Side-chain swaps in a minibinder against RsfS

The target is ribosomal silencing factor RsfS from Lactobacillales: MTNELLLQTVVTAADDKKALDIVALDMREVSGVMDTLVVMEGMNSRQIDAIVDNITEAIKKNGGDIHGVEGAGADGWVLIDLIDVVINVMTHDARLTYRLEKLWHDAPEIDVTAWLTD

The starting design is a 78-residue minibinder: GMSDEEIKKMLSNMLRYLKVIFKKAKSRKGGPKKFVQRIVKAFLEQLKEFSEEDLSEENKELYKELLELMEEVKEAVQ

Predicted structure:
């Protein structure tokens, strides 16, 4: 899958499970380890697990590979490693604690609004 | 005030994230140096709020493991 198709698949699957505040950052100029960083919010551990399951199912269905999934909803932070695209599904509290978007404020934001249904 | 369980969760999450970053950075010597340094700096700033003496025994081990991993990651991207 191309990085664009991966990102579209991720955002669509996350939005389908009502993930909040989905932010995608173009990391190609700042990282050296990934092309795209995605951060999104789930309200609780159960919703985080549902978001993660829907994303991984959608990736597999479209012929993509999942390099790894680290953590669980109970941890408040799940990382999905798609090699060039790295997804972080977090509680609100985890988002405020680790502030991944703030660390990378110099990375351009990728507009994903076309893939959101609300 | 964070509880022991909240501290454990935070340290465990930082370890988990750094292990992913280490795996990705290890094959790219020199390239991701600034990326790694920014992450390590951010995590160290959060850890300054804790005195190791005030941590539970379990959290002391996680804290030590996290510091060792941060040093290993920094050296790997040297």
């Amino acid at each position: 899958m191309t990085n664009e198709l991966l990102l579209q698949t991720v955002v669509t699957a996350a939005d389908d499970k009502k993930a909040l505040d989905i932010v995608a950052l173009d990391m190609r100029e700042v990282s050296g380890v990934m092309d795209t960083l995605v951060v999104m919010e789930g309200m609780n551990s159960r919703q985080i697990d549902a978001i993660v399951d829907n994303i991984t199912e959608a990736i597999k269905k479209n012929g993509g590979d999942i390099h790894g999934v680290e953590g669980a909803g109970a941890d408040g932070w799940v990382l999905i490693d798609l090699i060039d695209v790295v997804i972080n599904v977090m509680t609100h509290d985890a988002r405020l604690t680790y502030r991944l978007e703030k660390l990378w404020h110099d990375a351009p934001e990728i507009d994903v609004t076309a893939w959101l249904t609300d | 005030g964070m509880s022991d369980e909240e501290i454990k969760k935070m340290l465990s999450n930082m370890l988990r994230y750094l292990k992913v970053i280490f795996k990705k950075a290890k094959s790219r010597k020199g390239g991701p140096k600034k990326f790694v340094q920014r992450i390590v700096k951010a995590f160290l700033e959060q850890l300054k709020e804790f005195s190791e003496e005030d941590l539970s025994e379990e959290n002391k081990e996680l804290y030590k493991e996290l510091l060792e991993l941060m040093e290993e990651v920094k050296e790997a991207v040297q």

All structures here are computed, and each change in binding reflects how a model judges the variant's predicted interface, not a measurement.

Q: Y17, in the binder's first helix, rests against W77 and L79 in the target's strands. Should Y17→F be avoided?

A: No, it is predicted to boost binding. F17 keeps both partners and also reaches target L100. Dropping the hydroxyl probably suits the ring to these greasy surroundings. This variant becomes the baseline, the design that later swaps are made in and compared with.

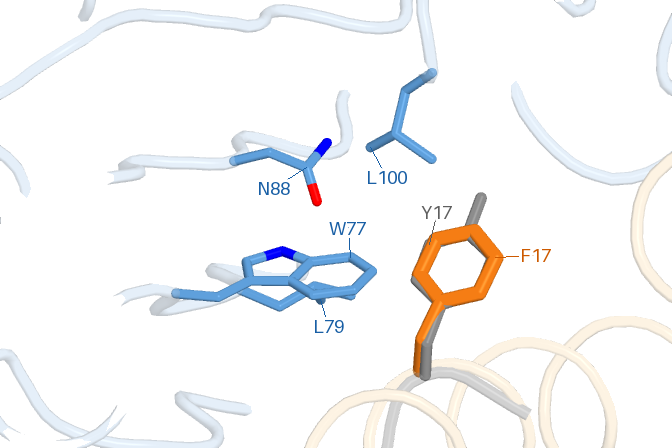
Y17→F beside target W77, L79, N88 and L100, with the old side chain in gray, the new one in orange and target residues in blue. In every panel, a dashed line is a polar contact in that particular model; the discussion ignores those that don't recur across predictions.

Q: R38, in the binder's second helix, hydrogen-bonds to the backbone of target L103, touches W104 and forms a salt bridge with D106. Rank R38→M against the baseline: which binds more strongly?

A: The baseline, by a wide predicted margin, so R38 stays. M38 merely leans on L103. Methionine is long and flexible, but it has neither a charge nor a hydrogen-bond donor, which likely accounts for the loss.

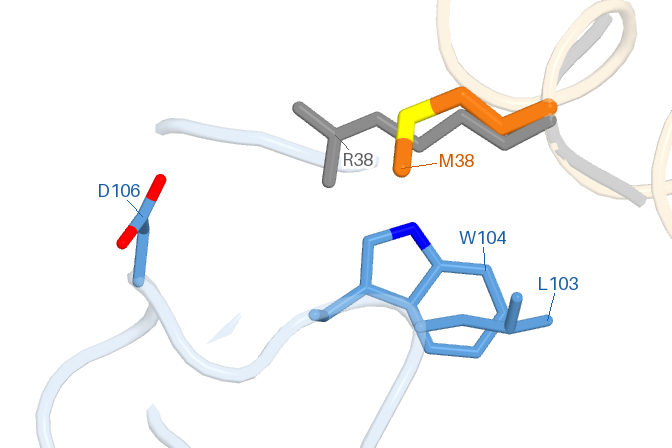
R38→M beside target L103, W104 and D106.

Q: K9, early in the binder's first helix, lies against target D75. Weaker or stronger: the binder with K9→R?

A: Neither, in the prediction, and the baseline keeps K9. Arginine touches D75 just as lysine does. Both are long and positively charged, so they seem interchangeable next to this acidic residue.

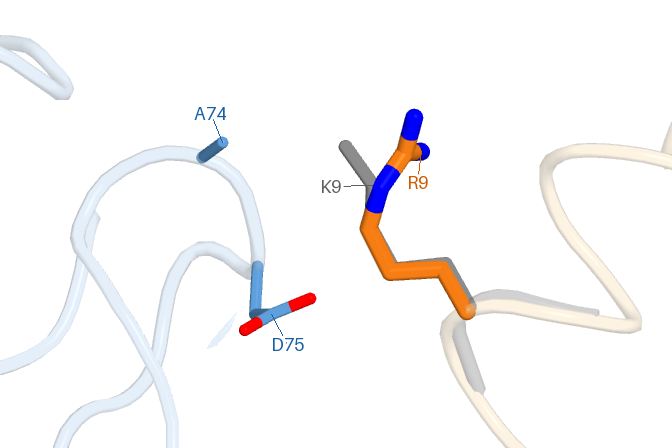
K9→R near target A74 and D75.

Q: Binder F17 sits among target W77, L79 and L100. What happens to binding if we go with F17→W?

A: Predicted binding gets weaker, and F17 remains. Tryptophan holds the same neighbors and even adds a hydrogen bond to target N88. The contacts alone don't explain the decline, though the results at this position suggest that a compact, wholly nonpolar ring fits better than a larger one bearing a polar group.

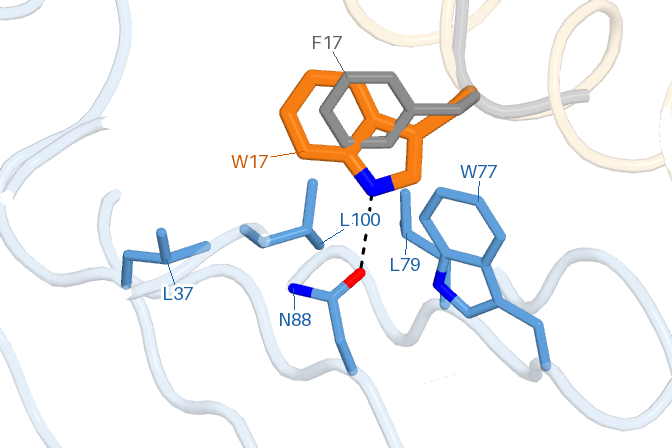
F17→W among target L37, W77, L79, N88 and L100.

Q: R28, in the loop between the binder's first two helices, hydrogen-bonds to the backbone of target G32 and touches V33. Would you expect R28→Y to loosen the binder's hold?

A: Yes, the modelled hold loosens sharply, and the swap is dropped. Y28 lies against G32 and V33 without the hydrogen bond, and farther away binder Q46 stops nestling against target T97. Arginine's flexible reach and donor-rich tip probably let it grip exposed loop backbone in a way the stiff ring cannot.

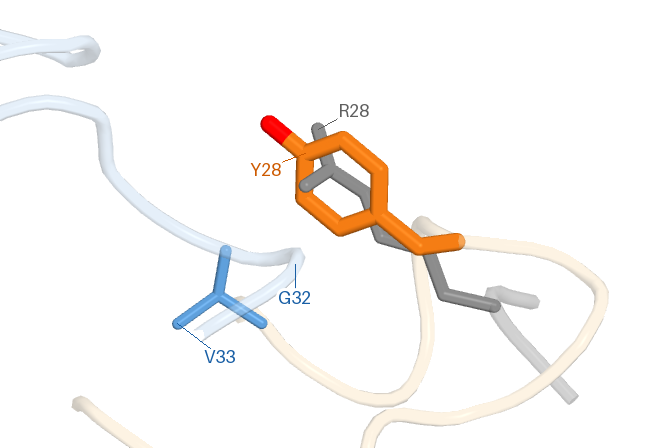
R28→Y beside target G32 and V33.

Q: R16, in the binder's first helix, touches target E70, G71 and D75, with a salt bridge to D75. So if I introduce R16→M, does binding go down?

A: No, it is predicted to go up. M16 gives up D75 but keeps E70 and G71 and settles onto W77 and L79, while binder V20 gains contact with E70. Covering more of the hydrophobic patch that F17 uses appears to be worth more than the salt bridge. The baseline now carries both Y17→F and R16→M.

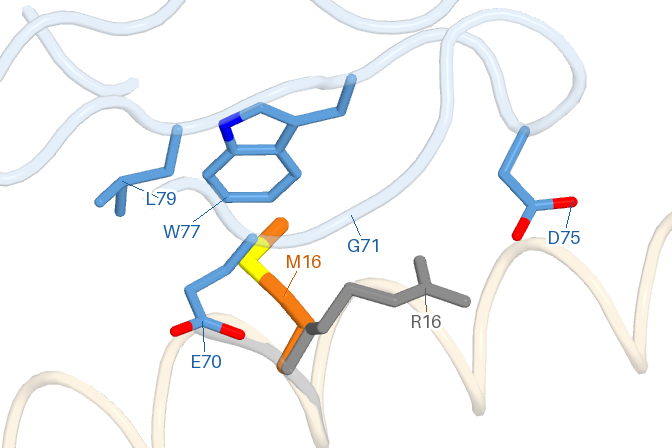
R16→M with target E70, G71, D75, W77 and L79.

Q: N13, in the binder's first helix, hydrogen-bonds to target Y98 and the backbone of D75, and fits against W77 and Y98. Should N13→F be avoided?

A: Yes, computed binding drops steeply, so N13 is retained. F13 touches target W77, M90, Y98 and L100, but the hydrogen bonds vanish. Nearby, binder M14 parts from target Y98, M16 from L79 and V20 from E70. The ring probably both removes a polar anchor and nudges the helix out of its seat.

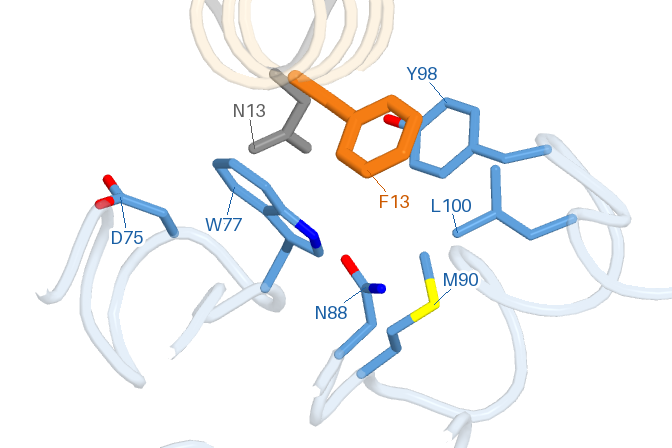
N13→F among target D75, W77, N88, M90, Y98 and L100.

Q: I39, in the binder's second helix, meets target W104. Rank I39→L against the baseline: which binds more strongly?

A: Neither; the models look equivalent, and I39 stays. Leucine meets W104 too, although binder F35 loses touch with target M34. Either of these similarly sized hydrophobic side chains seems adequate against the tryptophan.

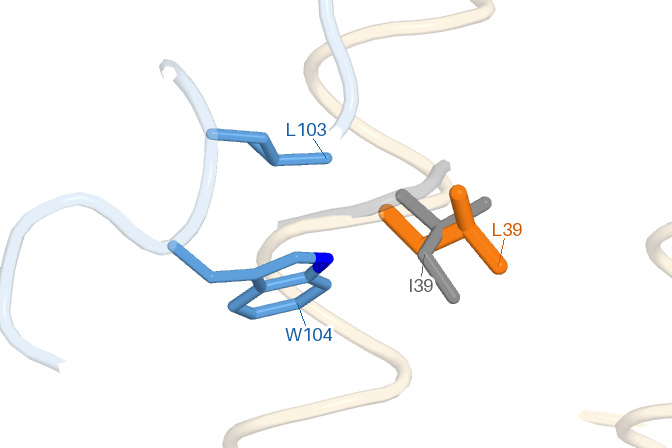
I39→L near target L103 and W104.

Q: Binder K9 still lies against target D75, now in a baseline that includes M16. Weaker or stronger: this binder with K9→R?

A: Neither is predicted, so K9 again remains. R9 keeps the D75 contact, and elsewhere binder R38 comes to rest against target L103. Even with the salt bridge from position 16 to D75 gone, arginine seems to offer nothing that lysine lacks.

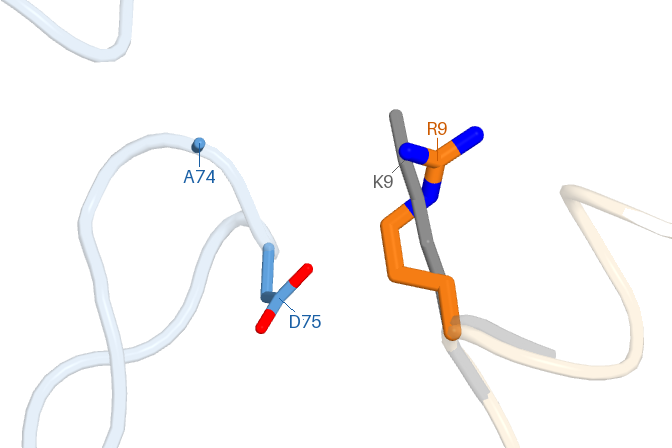
K9→R in the M16 background, near target A74 and D75.

Q: In the current baseline, binder R28 touches target V33 and hydrogen-bonds to the backbone of both G32 and V33. What happens to binding if we go with R28→Y here?

A: It gets much weaker in the model, and R28 is kept. Tyrosine retains only a contact with V33, without the hydrogen bonds. Seeing the same penalty in both backgrounds supports the inference that bonding to this loop's backbone matters.

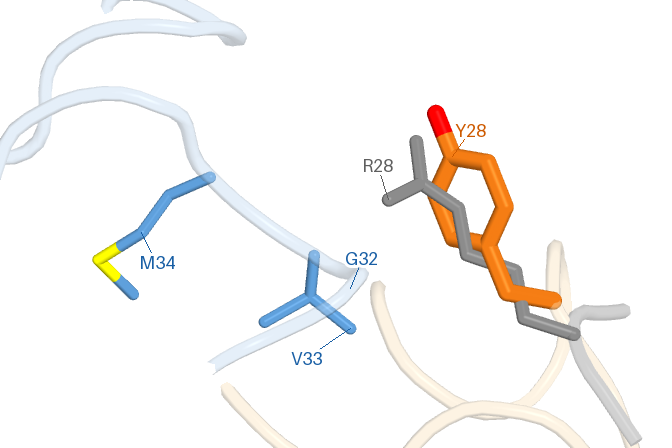
R28→Y in the M16 background, beside target G32, V33 and M34.

Q: F35, in the binder's second helix, is surrounded by target loop residues M27, S31, V33, M34 and W104. Would you expect F35→W to loosen the binder's hold?

A: Yes, the predicted hold loosens, and F35 stays. W35 keeps S31, V33 and W104 but loses M27 and M34. Binder P32 also leaves target V33, and A42 leaves L103. New contacts from binder F17 to target W104 and from K24 to D81 do not make up for this. The bigger ring probably sits less well in the hollow and shifts its neighbors.

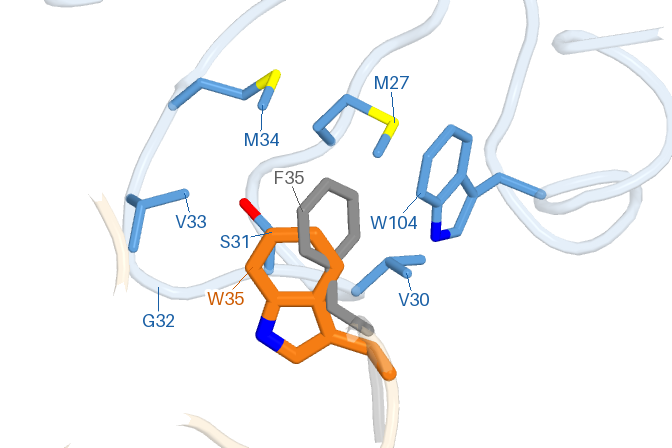
F35→W among target M27, V30, S31, G32, V33, M34 and W104.

Q: K24, late in the binder's first helix, touches target V33, forms a salt bridge with D81 and hydrogen-bonds to the backbone of I83. So if I introduce K24→M, does binding go down?

A: Yes, it is predicted to fall a long way, so the lysine remains. M24 lies against V33, D81 and V86 with no polar bonds, and binder M16 slips off target L79. Methionine roughly matches lysine's shape, which points to the charged tip as the missing ingredient. Unlike at position 16, the new nonpolar contact does not seem to repay a lost salt bridge.

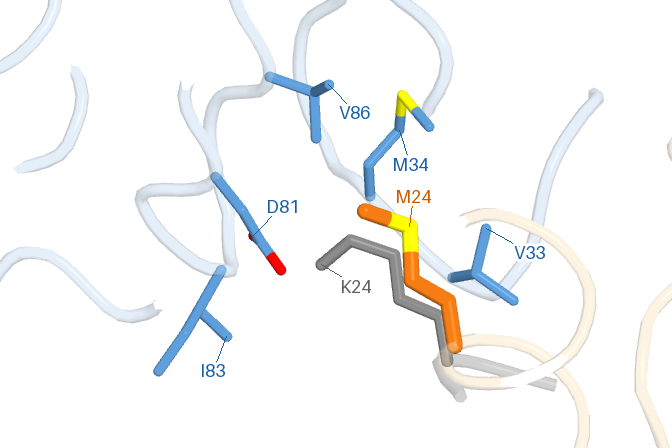
K24→M with target V33, M34, D81, I83 and V86.

Q: A25, in the binder's first helix, only grazes target V33. Should A25→V be avoided?

A: Not necessarily; it is neutral in the prediction, though the baseline keeps A25. Valine is no more engaged with V33. Binder P32 trades target V33 for S31, and F35 loses M34. The position seems too peripheral for a little extra bulk to count.

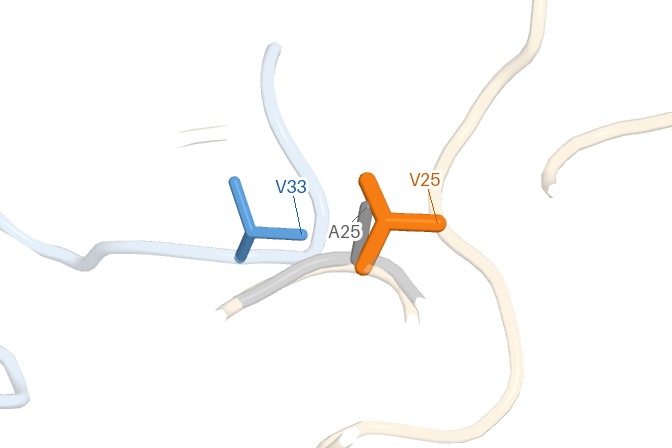
A25→V near target V33.

Q: Binder R38 still engages the backbone of target L103, along with W104 and D106. Rank R38→G against the baseline: which binds more strongly?

A: The baseline is computed to bind more strongly, and it stands. Glycine has only a faint contact with L103, while binder P32 loses target V33 and F35 loses M34. As with methionine, the missing hydrogen bond and salt bridge are the likely cause. The contacts don't explain why glycine costs less than methionine did.

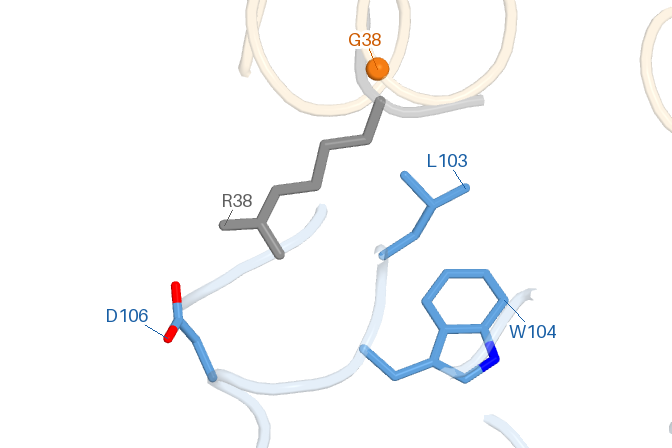
R38→G near target L103, W104 and D106.

Q: F22, in the binder's first helix, makes no consistent contact with the target. Weaker or stronger: the binder with F22→Y?

A: Neither, by the model's estimate, so F22 is left in place. Tyrosine also stays clear of the target, which presumably leaves its hydroxyl little to contribute. Binder F35 loses contact with target M34, and Q46 no longer nestles against T97, with no evident cost.

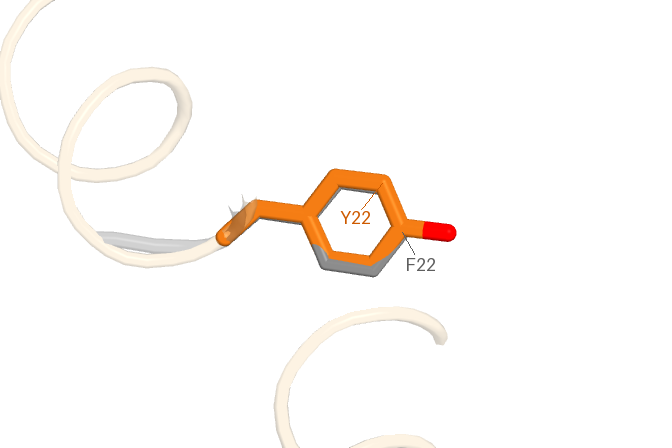
F22→Y, with no target residue close enough to be drawn.

Q: K23, in the binder's first helix, leans on H67 in a target strand. What happens to binding if we go with K23→R?

A: Nothing really; predicted binding is roughly unchanged, and K23 stays. Arginine keeps H67 and adds salt bridges to target E70 and D81. The contacts don't show why these bring no gain. Possibly they are exposed enough that water competes well for the charges.

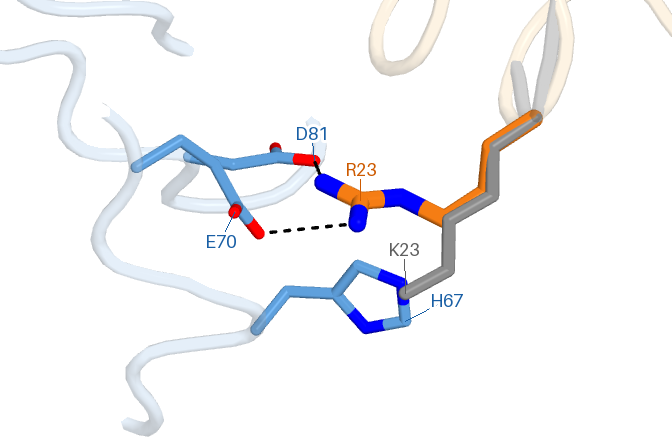
K23→R with target H67, E70 and D81.

Q: Binder R38 has its hydrogen bond to the backbone of target L103, its contact with W104 and its salt bridge to D106. Would you expect R38→W to loosen the binder's hold?

A: Yes, the computed hold loosens greatly, and arginine is kept. Despite its size, W38 hardly reaches L103 and replaces none of those interactions. A tiny, a flexible and a bulky uncharged residue all fare worse here, suggesting that the site wants a long side chain ending in a positive hydrogen-bond donor.

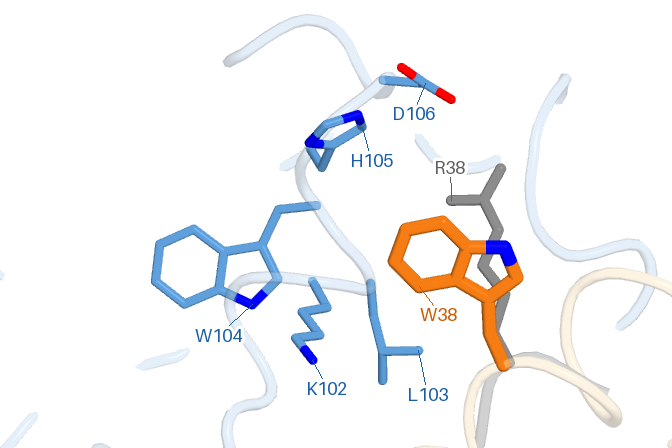
R38→W near target K102, L103, W104, H105 and D106.

The best design overall carries Y17→F and R16→M. It is predicted to bind far better than the starting design, and its interface is modelled with confidence.

Its sequence is: GMSDEEIKKMLSNMLMFLKVIFKKAKSRKGGPKKFVQRIVKAFLEQLKEFSEEDLSEENKELYKELLELMEEVKEAVQ

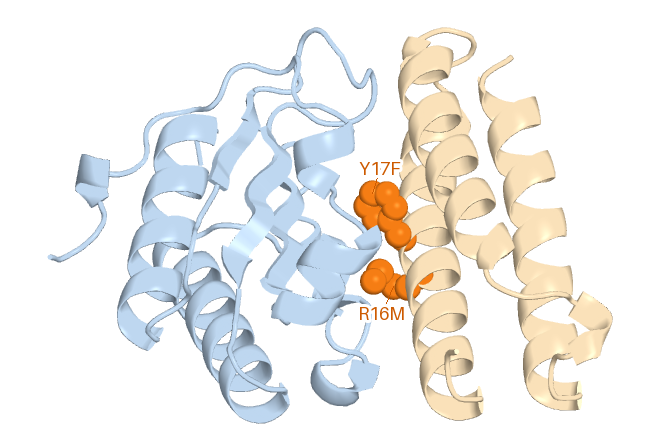
The whole final complex, with the target in pale blue, the binder in pale orange and the side chains that differ from the start as orange spheres.

Against RsfS, the predictions favor nonpolar side chains of moderate size on the hydrophobic patches. Binder M16 and F17 cover target W77 and L79, with F17 extending to L100. Binder F35 fills the hollow by target M27, V33 and W104, and either isoleucine or leucine at 39 serves against W104. Tryptophan at 17 or 35 is best avoided.

They also favor keeping the binder's polar anchors: N13 for target Y98 and the D75 backbone, K24 for D81 and the I83 backbone, R28 for the G32 and V33 backbone, and R38 for D106 and the L103 backbone. Each bonds to the target's main chain, and every hydrophobic or aromatic replacement tried at these positions carries a large predicted penalty. Salt bridges alone look less valuable, since the one at 16 is dispensable and those added at 23 bring no gain.

Binder positions 9, 22, 23 and 25 tolerate conservative swaps without predicted benefit. Binder M10, M14, V20, P32, A42 and Q46 also touch the target, but they are never varied, so their preferences remain unknown.